A binder at this site on the bacterial excinuclease ATPase subunit had to satisfy two kinds of chemistry at once. Loops of the target presented phenylalanine, methionine and isoleucine side chains, which favor nonpolar cover, while a neighboring strand presented polar groups, which need hydrogen-bond partners when water is displaced. All structures and outcomes described here were predicted computationally, and none was tested by experiment.

Target sequence: MKKVILSLFLGALVSSTAYARDDVAEFSIADALAQEAAVEKLGDGVAFYFADQEHPAVVKRFVEYGISRKTNAFMKSDEKACQWVFLSAMIALRDKAVAEGGNAVINIKSNYKHNLVESKETFQCGAGAIMAGVALTGTIVTVEKDEL

Starting minibinder, 85 residues: SFTEEERGLLRFLRRLADELEREGFRRKARRLRRRTRRLQRMGPRSRRFQRIARRMIRFFENFPEDKSTEQFAQDTLDKLEELMN

The two are predicted to dock like this:
Amino acid sequence: MKKVILSLFLGALVSSTAYARDDVAEFSIADALAQEAAVEKLGDGVAFYFADQEHPAVVKRFVEYGISRKTNAFMKSDEKACQWVFLSAMIALRDKAVAEGGNAVINIKSNYKHNLVESKETFQCGAGAIMAGVALTGTIVTVEKDEL
Amino acid sequence: SFTEEERGLLRFLRRLADELEREGFRRKARRLRRRTRRLQRMGPRSRRFQRIARRMIRFFENFPEDKSTEQFAQDTLDKLEELMN
């Protein structure tokens, strides 16, 4: 009885669970940014604020900027590949902020396959067998610095 | 015997061929599978195999991050064919 039910469920349920949700996963922003490589490469000259995270008052607004990055998954776990490609996208956001003369990127959202998702805690990554991909949008600004 | 990295390489090339076929690039998938089989048949003691494998591993480690899956597959085929010819 149990084995027959399992056979029936495999045909229907596996097909349902294997599609859209399995191609996109969510990973911790905090964990990705805590990596030694992220701390080193991003530096502290540009602040990042995800979704509706509180930020200092905006003094100047430059541009809404979007970036997409992909990396191959050769000899990497899904988490490692996704953390790496997220860092690559964050570096691009940082570089755009510097180029515009801004000091922050606010309202950062996932935009993977043009699907905007707001989260203060996670980013979306397409973690496939061959490639991992991250897409981010954010607003390049100058905010008041209240650090003493 | 093949090293862990060499086994990883051969496995990844087969997965790439499977992805190409799933995406409808059947002819490219067959080419990649054929090249992968030939590479594997050289054997783990072949200096030619070892040199090609090392160069392919370095190629993946240094691959540009802003390329599409399709471009990655084509560049992989081109690189592998270059090294084997």
């Amino acid at each position: 009885m149990k084995k027959v039910i399992l056979s029936l469920f495999l045909g229907a349920l596996v097909s349902s669970t294997a599609y859209a949700r399995d191609d996109v996963a969510e990973f911790s922003i905090a964990d990705a940014l805590a990596q030694e490589a992220a701390v080193e490469k991003l530096g502290d000259g540009v602040a990042f604020y995800f979704a509706d995270q509180e930020h200092p008052a905006v003094v100047k607004r430059f541009v809404e900027y979007g970036i997409s990055r992909k990396t191959n998954a050769f000899m990497k776990s899904d988490e490692k590949a996704c953390q790496w490609v997220f860092l690559s996208a964050m570096i691009a956001l940082r570089d755009k902020a510097v180029a515009e003369g801004g000091n922050a990127v606010i309202n950062i959202k996932s935009n993977y396959k043009h699907n905007l998702v707001e989260s203060k805690e996670t980013f979306q990554c397409g973690a496939g067998a061959i490639m991992a991909g991250v897409a981010l949008t954010g607003t390049i600004v100058t905010v008041e610095k209240d650090e003493l | 015997s093949f090293t862990e990295e060499e086994r990883g390489l051969l496995r990844f090339l087969r997965r790439l061929a499977d992805e190409l076929e799933r995406e409808g690039f059947r002819r490219k998938a067959r080419r990649l599978r054929r090249r992968t089989r030939r590479l594997q048949r050289m054997g783990p003691r072949s200096r030619r195999f070892q040199r090609i494998a090392r160069r392919m591993i370095r190629f993946f480690e240094n691959f540009p991050e802003d390329k599409s899956t399709e471009q990655f597959a084509q560049d992989t085929l081109d690189k592998l064919e270059e090294l084997m010819n």

In the starting model, binder residues L9, F12, I57 and F60 gathered around target F74, and binder F12, L16, E19 and F72 lay against target I130. Binder T69 and F72 covered target M131. Hydrogen bonds joined the backbone of binder F60 to target N72, and binder E65 to target W84 and the backbone of target K70. Each mutant was made from, and compared with, the best design at that point, called the template.

## Mutant 1: D66E

D66E left predicted binding essentially unchanged. In a binder loop, D66 had only grazed target R69 and K70, and the longer glutamate did the same while also brushing target S68. The negative charge was preserved, but the extra reach produced no salt bridge. Elsewhere, binder E65 lost its hydrogen bond to target W84, and binder T69 its packing against target M131, at no evident net cost. The starting design remained the template.

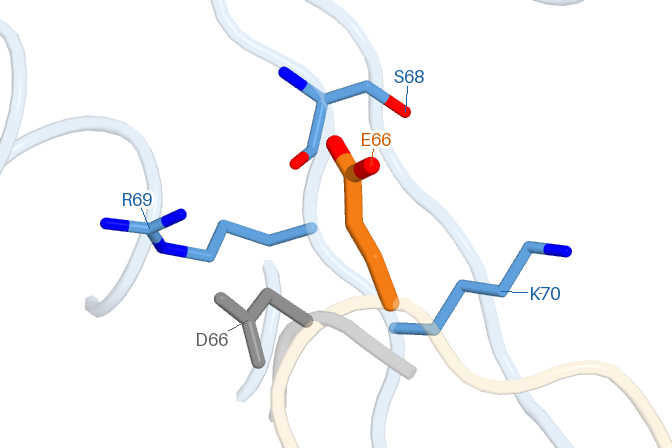
D66E is shown with the old side chain in gray, the new one in orange, and target S68, R69 and K70 in blue. Throughout, dashed lines are the polar contacts of just the one model drawn; the text counts only contacts that most of the models share.

## Mutant 2: F60L

With F60L, the modelled interface deteriorated. Phenylalanine at this position in helix 3 had rested on target F74 while its backbone hydrogen-bonded to target N72. Leucine kept both interactions, so the contacts alone did not explain the decline. Its shape may have fitted the target's ring less closely. The replacement was dropped.

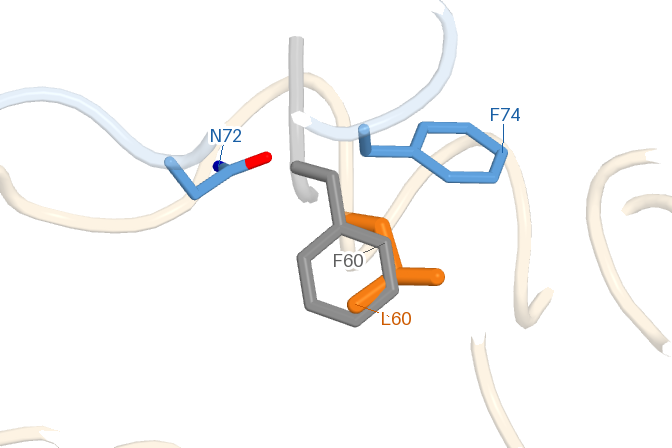
F60L is shown beside target N72 and F74.

## Mutant 3: F12A

Predicted binding was reduced by F12A. From helix 1, the phenylalanine ring had spanned target A73, F74 and I130, whereas alanine reached only F74, and the binder shifted on the target. In the new position, binder R15 formed a salt bridge with target D78 and a hydrogen bond to the backbone of target A127, and binder E19 met target G128. However, binder L16 came away from target I130, binder T69 left target M131, and binder E65 lost its hydrogen bond to target W84. The ring probably helped seat the binder by bridging the target's hydrophobic loops, and F12 was retained.

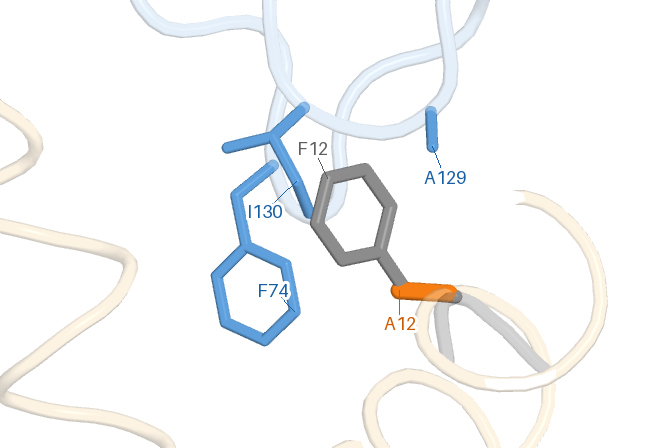
F12A is shown with target F74, A129 and I130, with the old binder superimposed on the new pose.

## Mutant 4: F63Y

The modelled interface improved with F63Y. This binder loop residue made only glancing contact with target N72, both before and after the replacement, so no new contact accounted for the gain. Tyrosine keeps the aromatic ring and adds a hydroxyl, which might have suited a partly exposed position or steadied the loop. This mutant became the template.

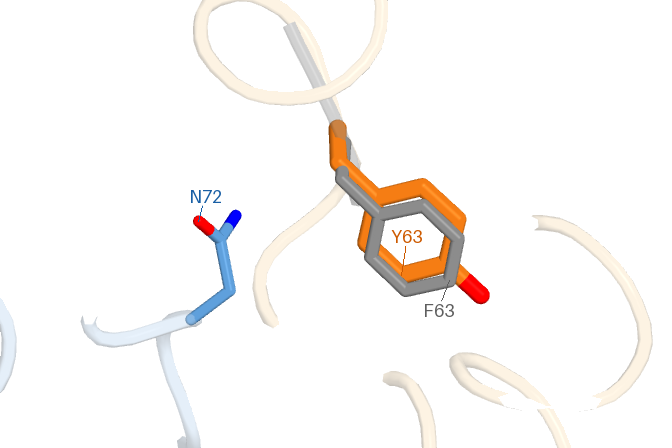
F63Y is shown next to target N72.

## Mutant 5: F60S

F60S sharply reduced predicted binding. Serine preserved the backbone hydrogen bond to target N72, added a further hydrogen bond to that residue, and still touched target F74. Binder T69 also gained contact with target I130. Against this, binder F12 lost target A73, and binder E65 lost both its backbone pairing with target K70 and its packing against target W84. A small polar side chain probably covered the target's aromatic ring too poorly for the added hydrogen bond to compensate. The template was kept.

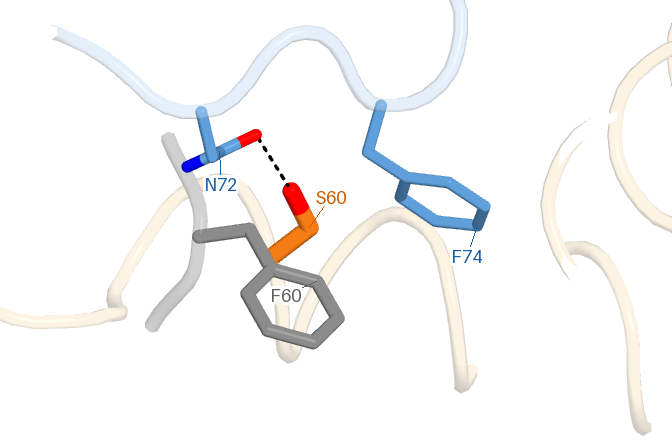
F60S is shown together with target N72 and F74.

## Mutant 6: G8W

After G8W, the modelled interface deteriorated severely. Glycine in helix 1 had sat just within reach of target F74 and M75. With tryptophan there, the binder could not be placed reliably on the target, so no new contacts could be assigned. A likely reading is that the absence of a side chain had let the helix approach the target loop, leaving too little room for an indole ring. Glycine stayed.

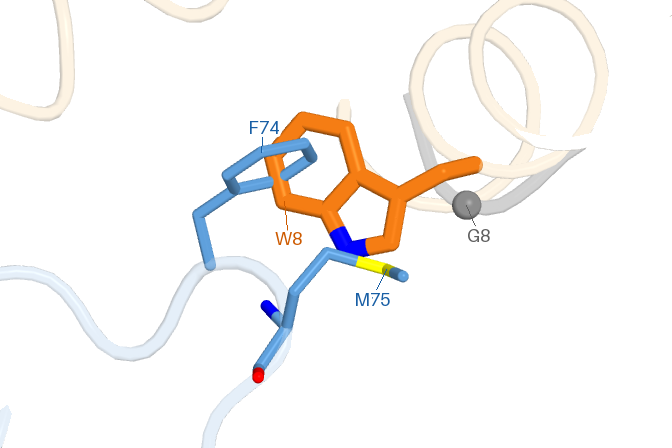
G8W is shown near target F74 and M75, with the mutant overlaid on the earlier design's pose.

## Mutant 7: F72N

Predicted binding was greatly reduced with F72N. In helix 4, binder F72 had lain across target N72, I130 and M131, linking the polar strand to the hydrophobic patch. The mutant gave no trustworthy bound arrangement. Asparagine is smaller and much more polar, and presumably could not replace the broad nonpolar face of the ring. It was not carried forward.

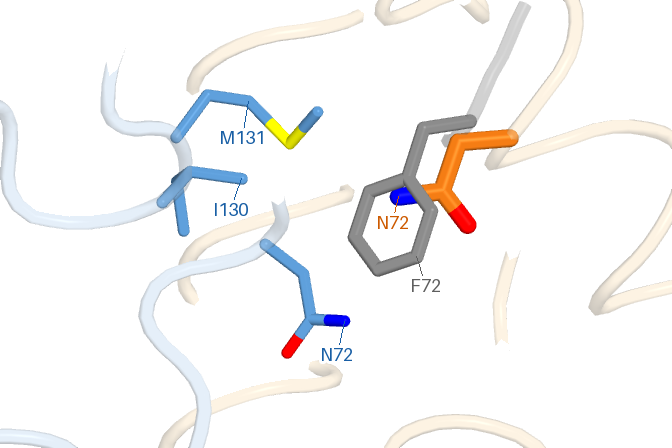
The binder replacement F72N is shown with target N72, I130 and M131.

## Mutant 8: G8M

G8M reduced predicted binding. Where glycine had only skirted target F74 and M75, methionine packed against M75, yet the added nonpolar contact brought no net benefit. Together with the tryptophan result, this suggested that bulk at binder position 8 was costly, and that a flexible chain was easier to accommodate than a large rigid ring. The template again kept G8.

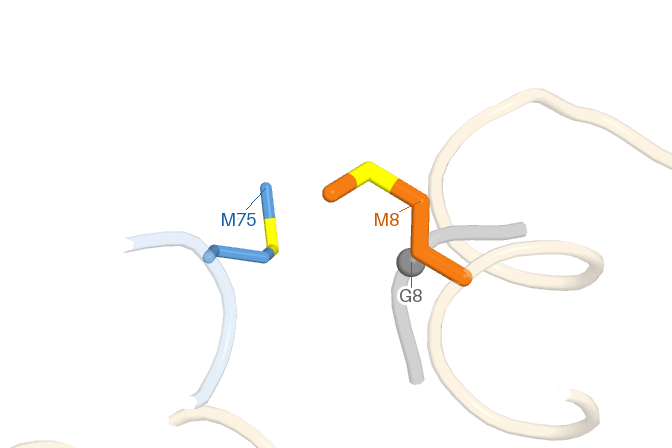
G8M is shown alongside target M75.

## Mutant 9: F72Y

A large deterioration of the modelled interface followed F72Y. Tyrosine retained the packing against target N72, I130 and M131 and added a hydrogen bond to target N72. Farther away, binder F12 separated from target A73, binder E19 separated from target I130, and the backbone bond between binder E65 and target K70 disappeared. Accommodating the hydroxyl may have disturbed the fit of the rest of the binder. The same chemical change had helped at peripheral binder position 63, but here both more polar replacements fared badly, and F72 was retained.

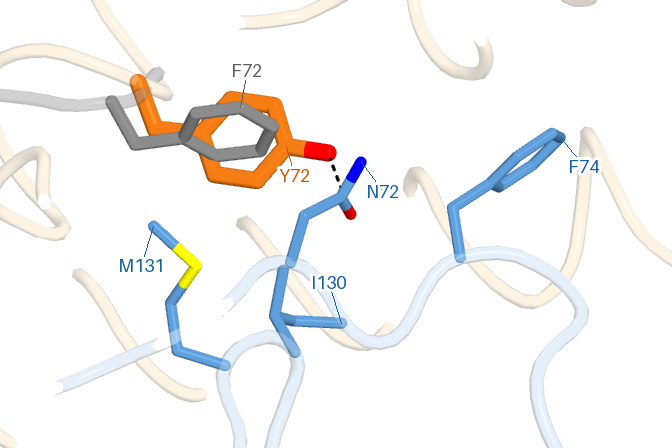
The binder replacement F72Y is shown among target N72, F74, I130 and M131.

## Mutant 10: L16F

The L16F mutant had reduced predicted binding. Both leucine and phenylalanine reached from helix 1 to target I130, but with the larger residue, binder T69 no longer packed against target M131. The ring may have crowded the space around the target's isoleucine and held helix 4 away from the adjacent methionine. The template did not change.

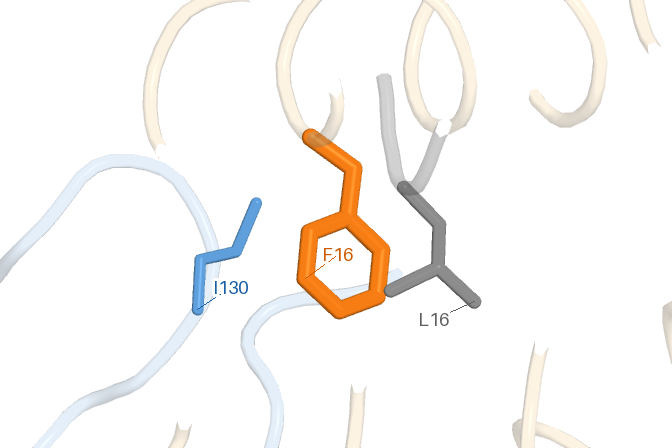
L16F is shown against target I130.

## Mutant 11: D66E

Made this time on the template carrying F63Y, D66E reduced predicted binding. Aspartate had lightly touched target R69 and K70, while glutamate grazed only R69. So marginal a contact offered little explanation for the result. The replacement had been neutral in the starting design, which suggested that even a conservative change could depend on its surroundings. D66 stayed in place.

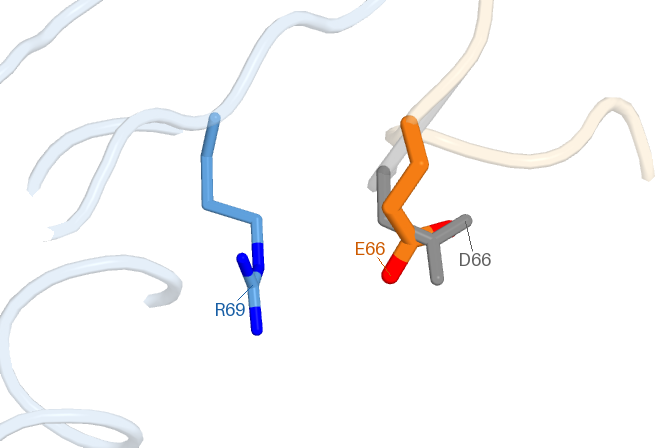
D66E is shown near target R69.

## Mutant 12: L16V

L16V improved the modelled interface. Valine, although shorter than leucine, still packed against target I130, and binder T69 now reached that residue too. This complemented the L16F result, in which a larger side chain had cost binder T69 a contact. A compact nonpolar residue probably let helices 1 and 4 close more snugly around the target's isoleucine. The template became F63Y+L16V.

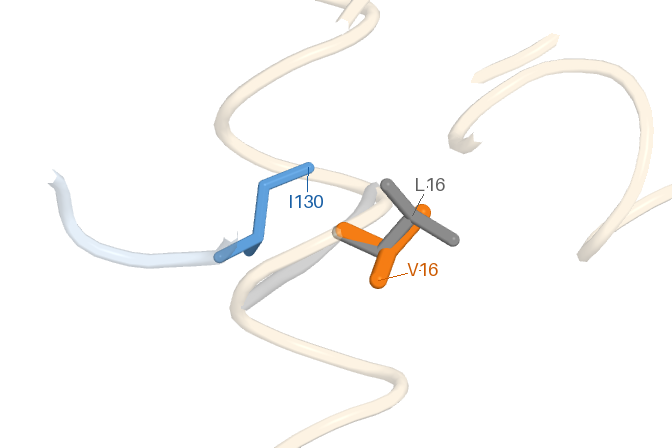
L16V is shown beside target I130.

## Mutant 13: F60I

Predicted binding was improved by F60I. Isoleucine maintained the backbone hydrogen bond to target N72 and the contact with target F74, and it also packed against target N72. In helix 1, binder E5 gained contact with target M75 and binder R15 with target A129. Binder F12 lost target A73, and binder T69 lost a hydrogen bond to target K70.

Because leucine and serine had both done worse than phenylalanine, smaller size alone was an unlikely cause. A nonpolar side chain branched close to the backbone may have fitted better, although leucine and isoleucine were tested on different templates, so shape was not isolated. The template became F63Y+L16V+F60I.

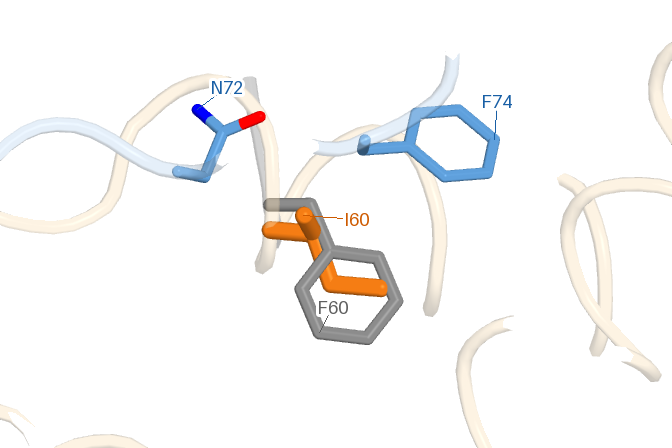
F60I is shown with target N72 and F74, with the old binder superimposed on the new pose.

## Mutant 14: T69W

With T69W, predicted binding was strongly reduced. Threonine in helix 4 had packed against target I130 and M131, whereas tryptophan, for all its surface, scarcely met either. Binder E61 gained contact with target F74, but packing was lost between binder I60 and target N72, binder E65 and target K70, and binder F72 and target I130. The indole was probably too large for the space that threonine had occupied. The replacement was discarded.

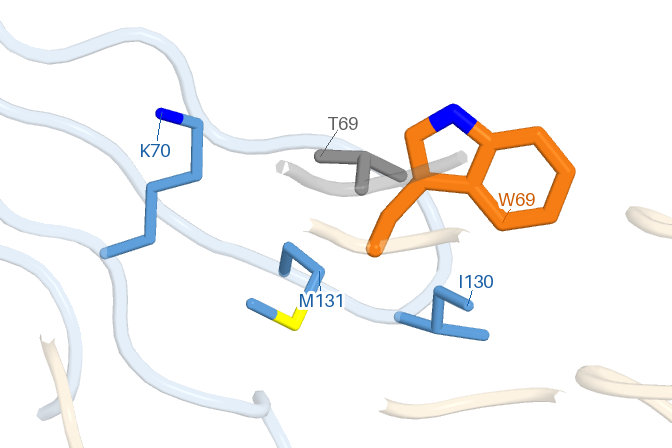
T69W is shown with target K70, I130 and M131.

## Mutant 15: T69E

The modelled interface deteriorated markedly with T69E. Glutamate kept the packing against target I130 and M131 and hydrogen-bonded to their backbone. Binder R15 also gained a salt bridge with target D78, binder E61 a contact with target F74, and binder K67 a backbone hydrogen bond to target K70. In exchange, binder E5 left target M75, binder I60 stopped packing against target N72, and binder E65 lost its backbone pairing with target K70. These losses, and the cost of stripping water from a charge beside nonpolar residues, may have outweighed the new bonds. Threonine was kept.

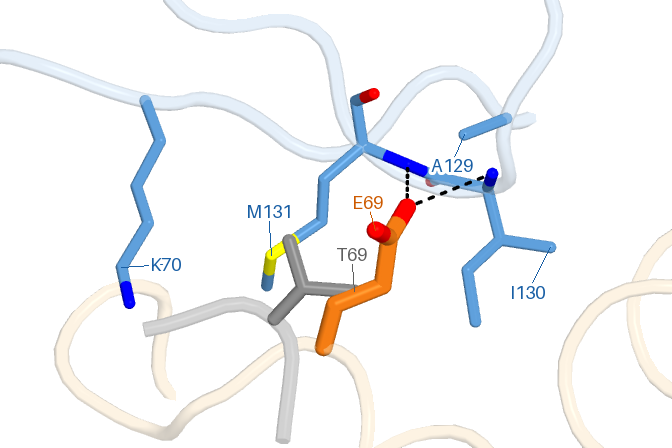
T69E is shown among target K70, A129, I130 and M131.

## Mutant 16: T69V

T69V greatly reduced predicted binding. Valine is nearly the same shape as threonine, with a methyl in place of the hydroxyl, and it still packed against target I130 and M131. Binder E61 again met target F74, and the backbone of binder K67 bonded to target K70. However, binder E5 lost target M75, and binder I60 lost both its packing and its backbone hydrogen bond with target N72. The local contacts did not explain so large an effect. Taken with the tryptophan and glutamate results, it suggested that both small size and a neutral hydroxyl mattered, perhaps in setting the binder's own geometry. The template stood.

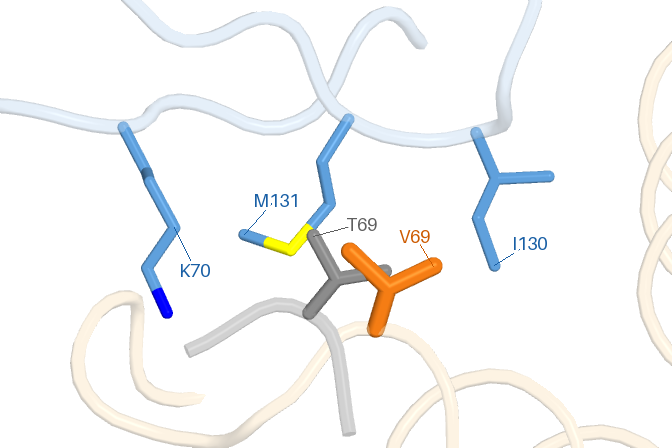
T69V is shown beside target K70, I130 and M131.

## The final design and the target's preferences

The best design was F63Y+L16V+F60I. Its predicted binding was greatly improved over the start, and its interface was modelled with confidence.

Final sequence: SFTEEERGLLRFLRRVADELEREGFRRKARRLRRRTRRLQRMGPRSRRFQRIARRMIRFIENYPEDKSTEQFAQDTLDKLEELMN

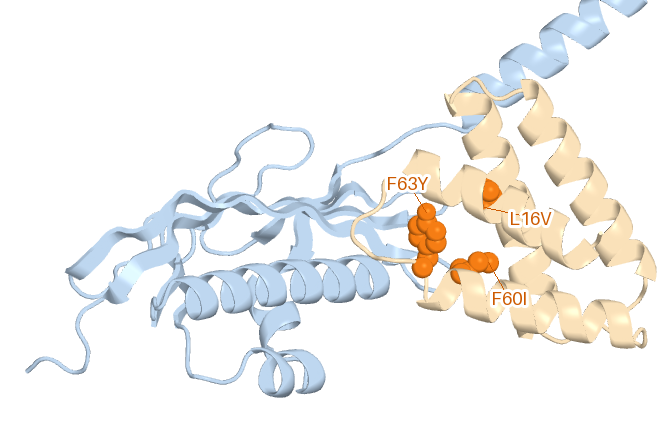
The whole final complex is shown with the target in pale blue, the binder in pale orange, and the side chains of F63Y+L16V+F60I as orange spheres.

The predictions favored closely fitted nonpolar cover for target F74, I130 and M131. On the binder, this meant phenylalanine at 12 to bridge the target loops, phenylalanine without a hydroxyl at 72, a compact valine at 16, and isoleucine at 60 alongside I57. Threonine was preferred at binder position 69, glycine at 8 and tyrosine at 63. Binder E5, R15 and E19 added packing against target M75, A129 and I130, respectively.

On the polar side, the favored model kept the backbone of binder I60 bonded to target N72. Binder E65 paired its backbone with that of target K70 and hydrogen-bonded to target T71, W84 and S88, although it was never itself replaced.

The predictions disfavored added bulk at binder positions 8, 16 and 69, removal of the ring at 12, leucine or serine at 60, more polar residues at 72, and either a charge or the loss of the hydroxyl at 69. Lengthening binder D66 offered no benefit. Extra hydrogen bonds and salt bridges did not improve predicted binding in the mutants that gave up existing packing and backbone pairing to form them.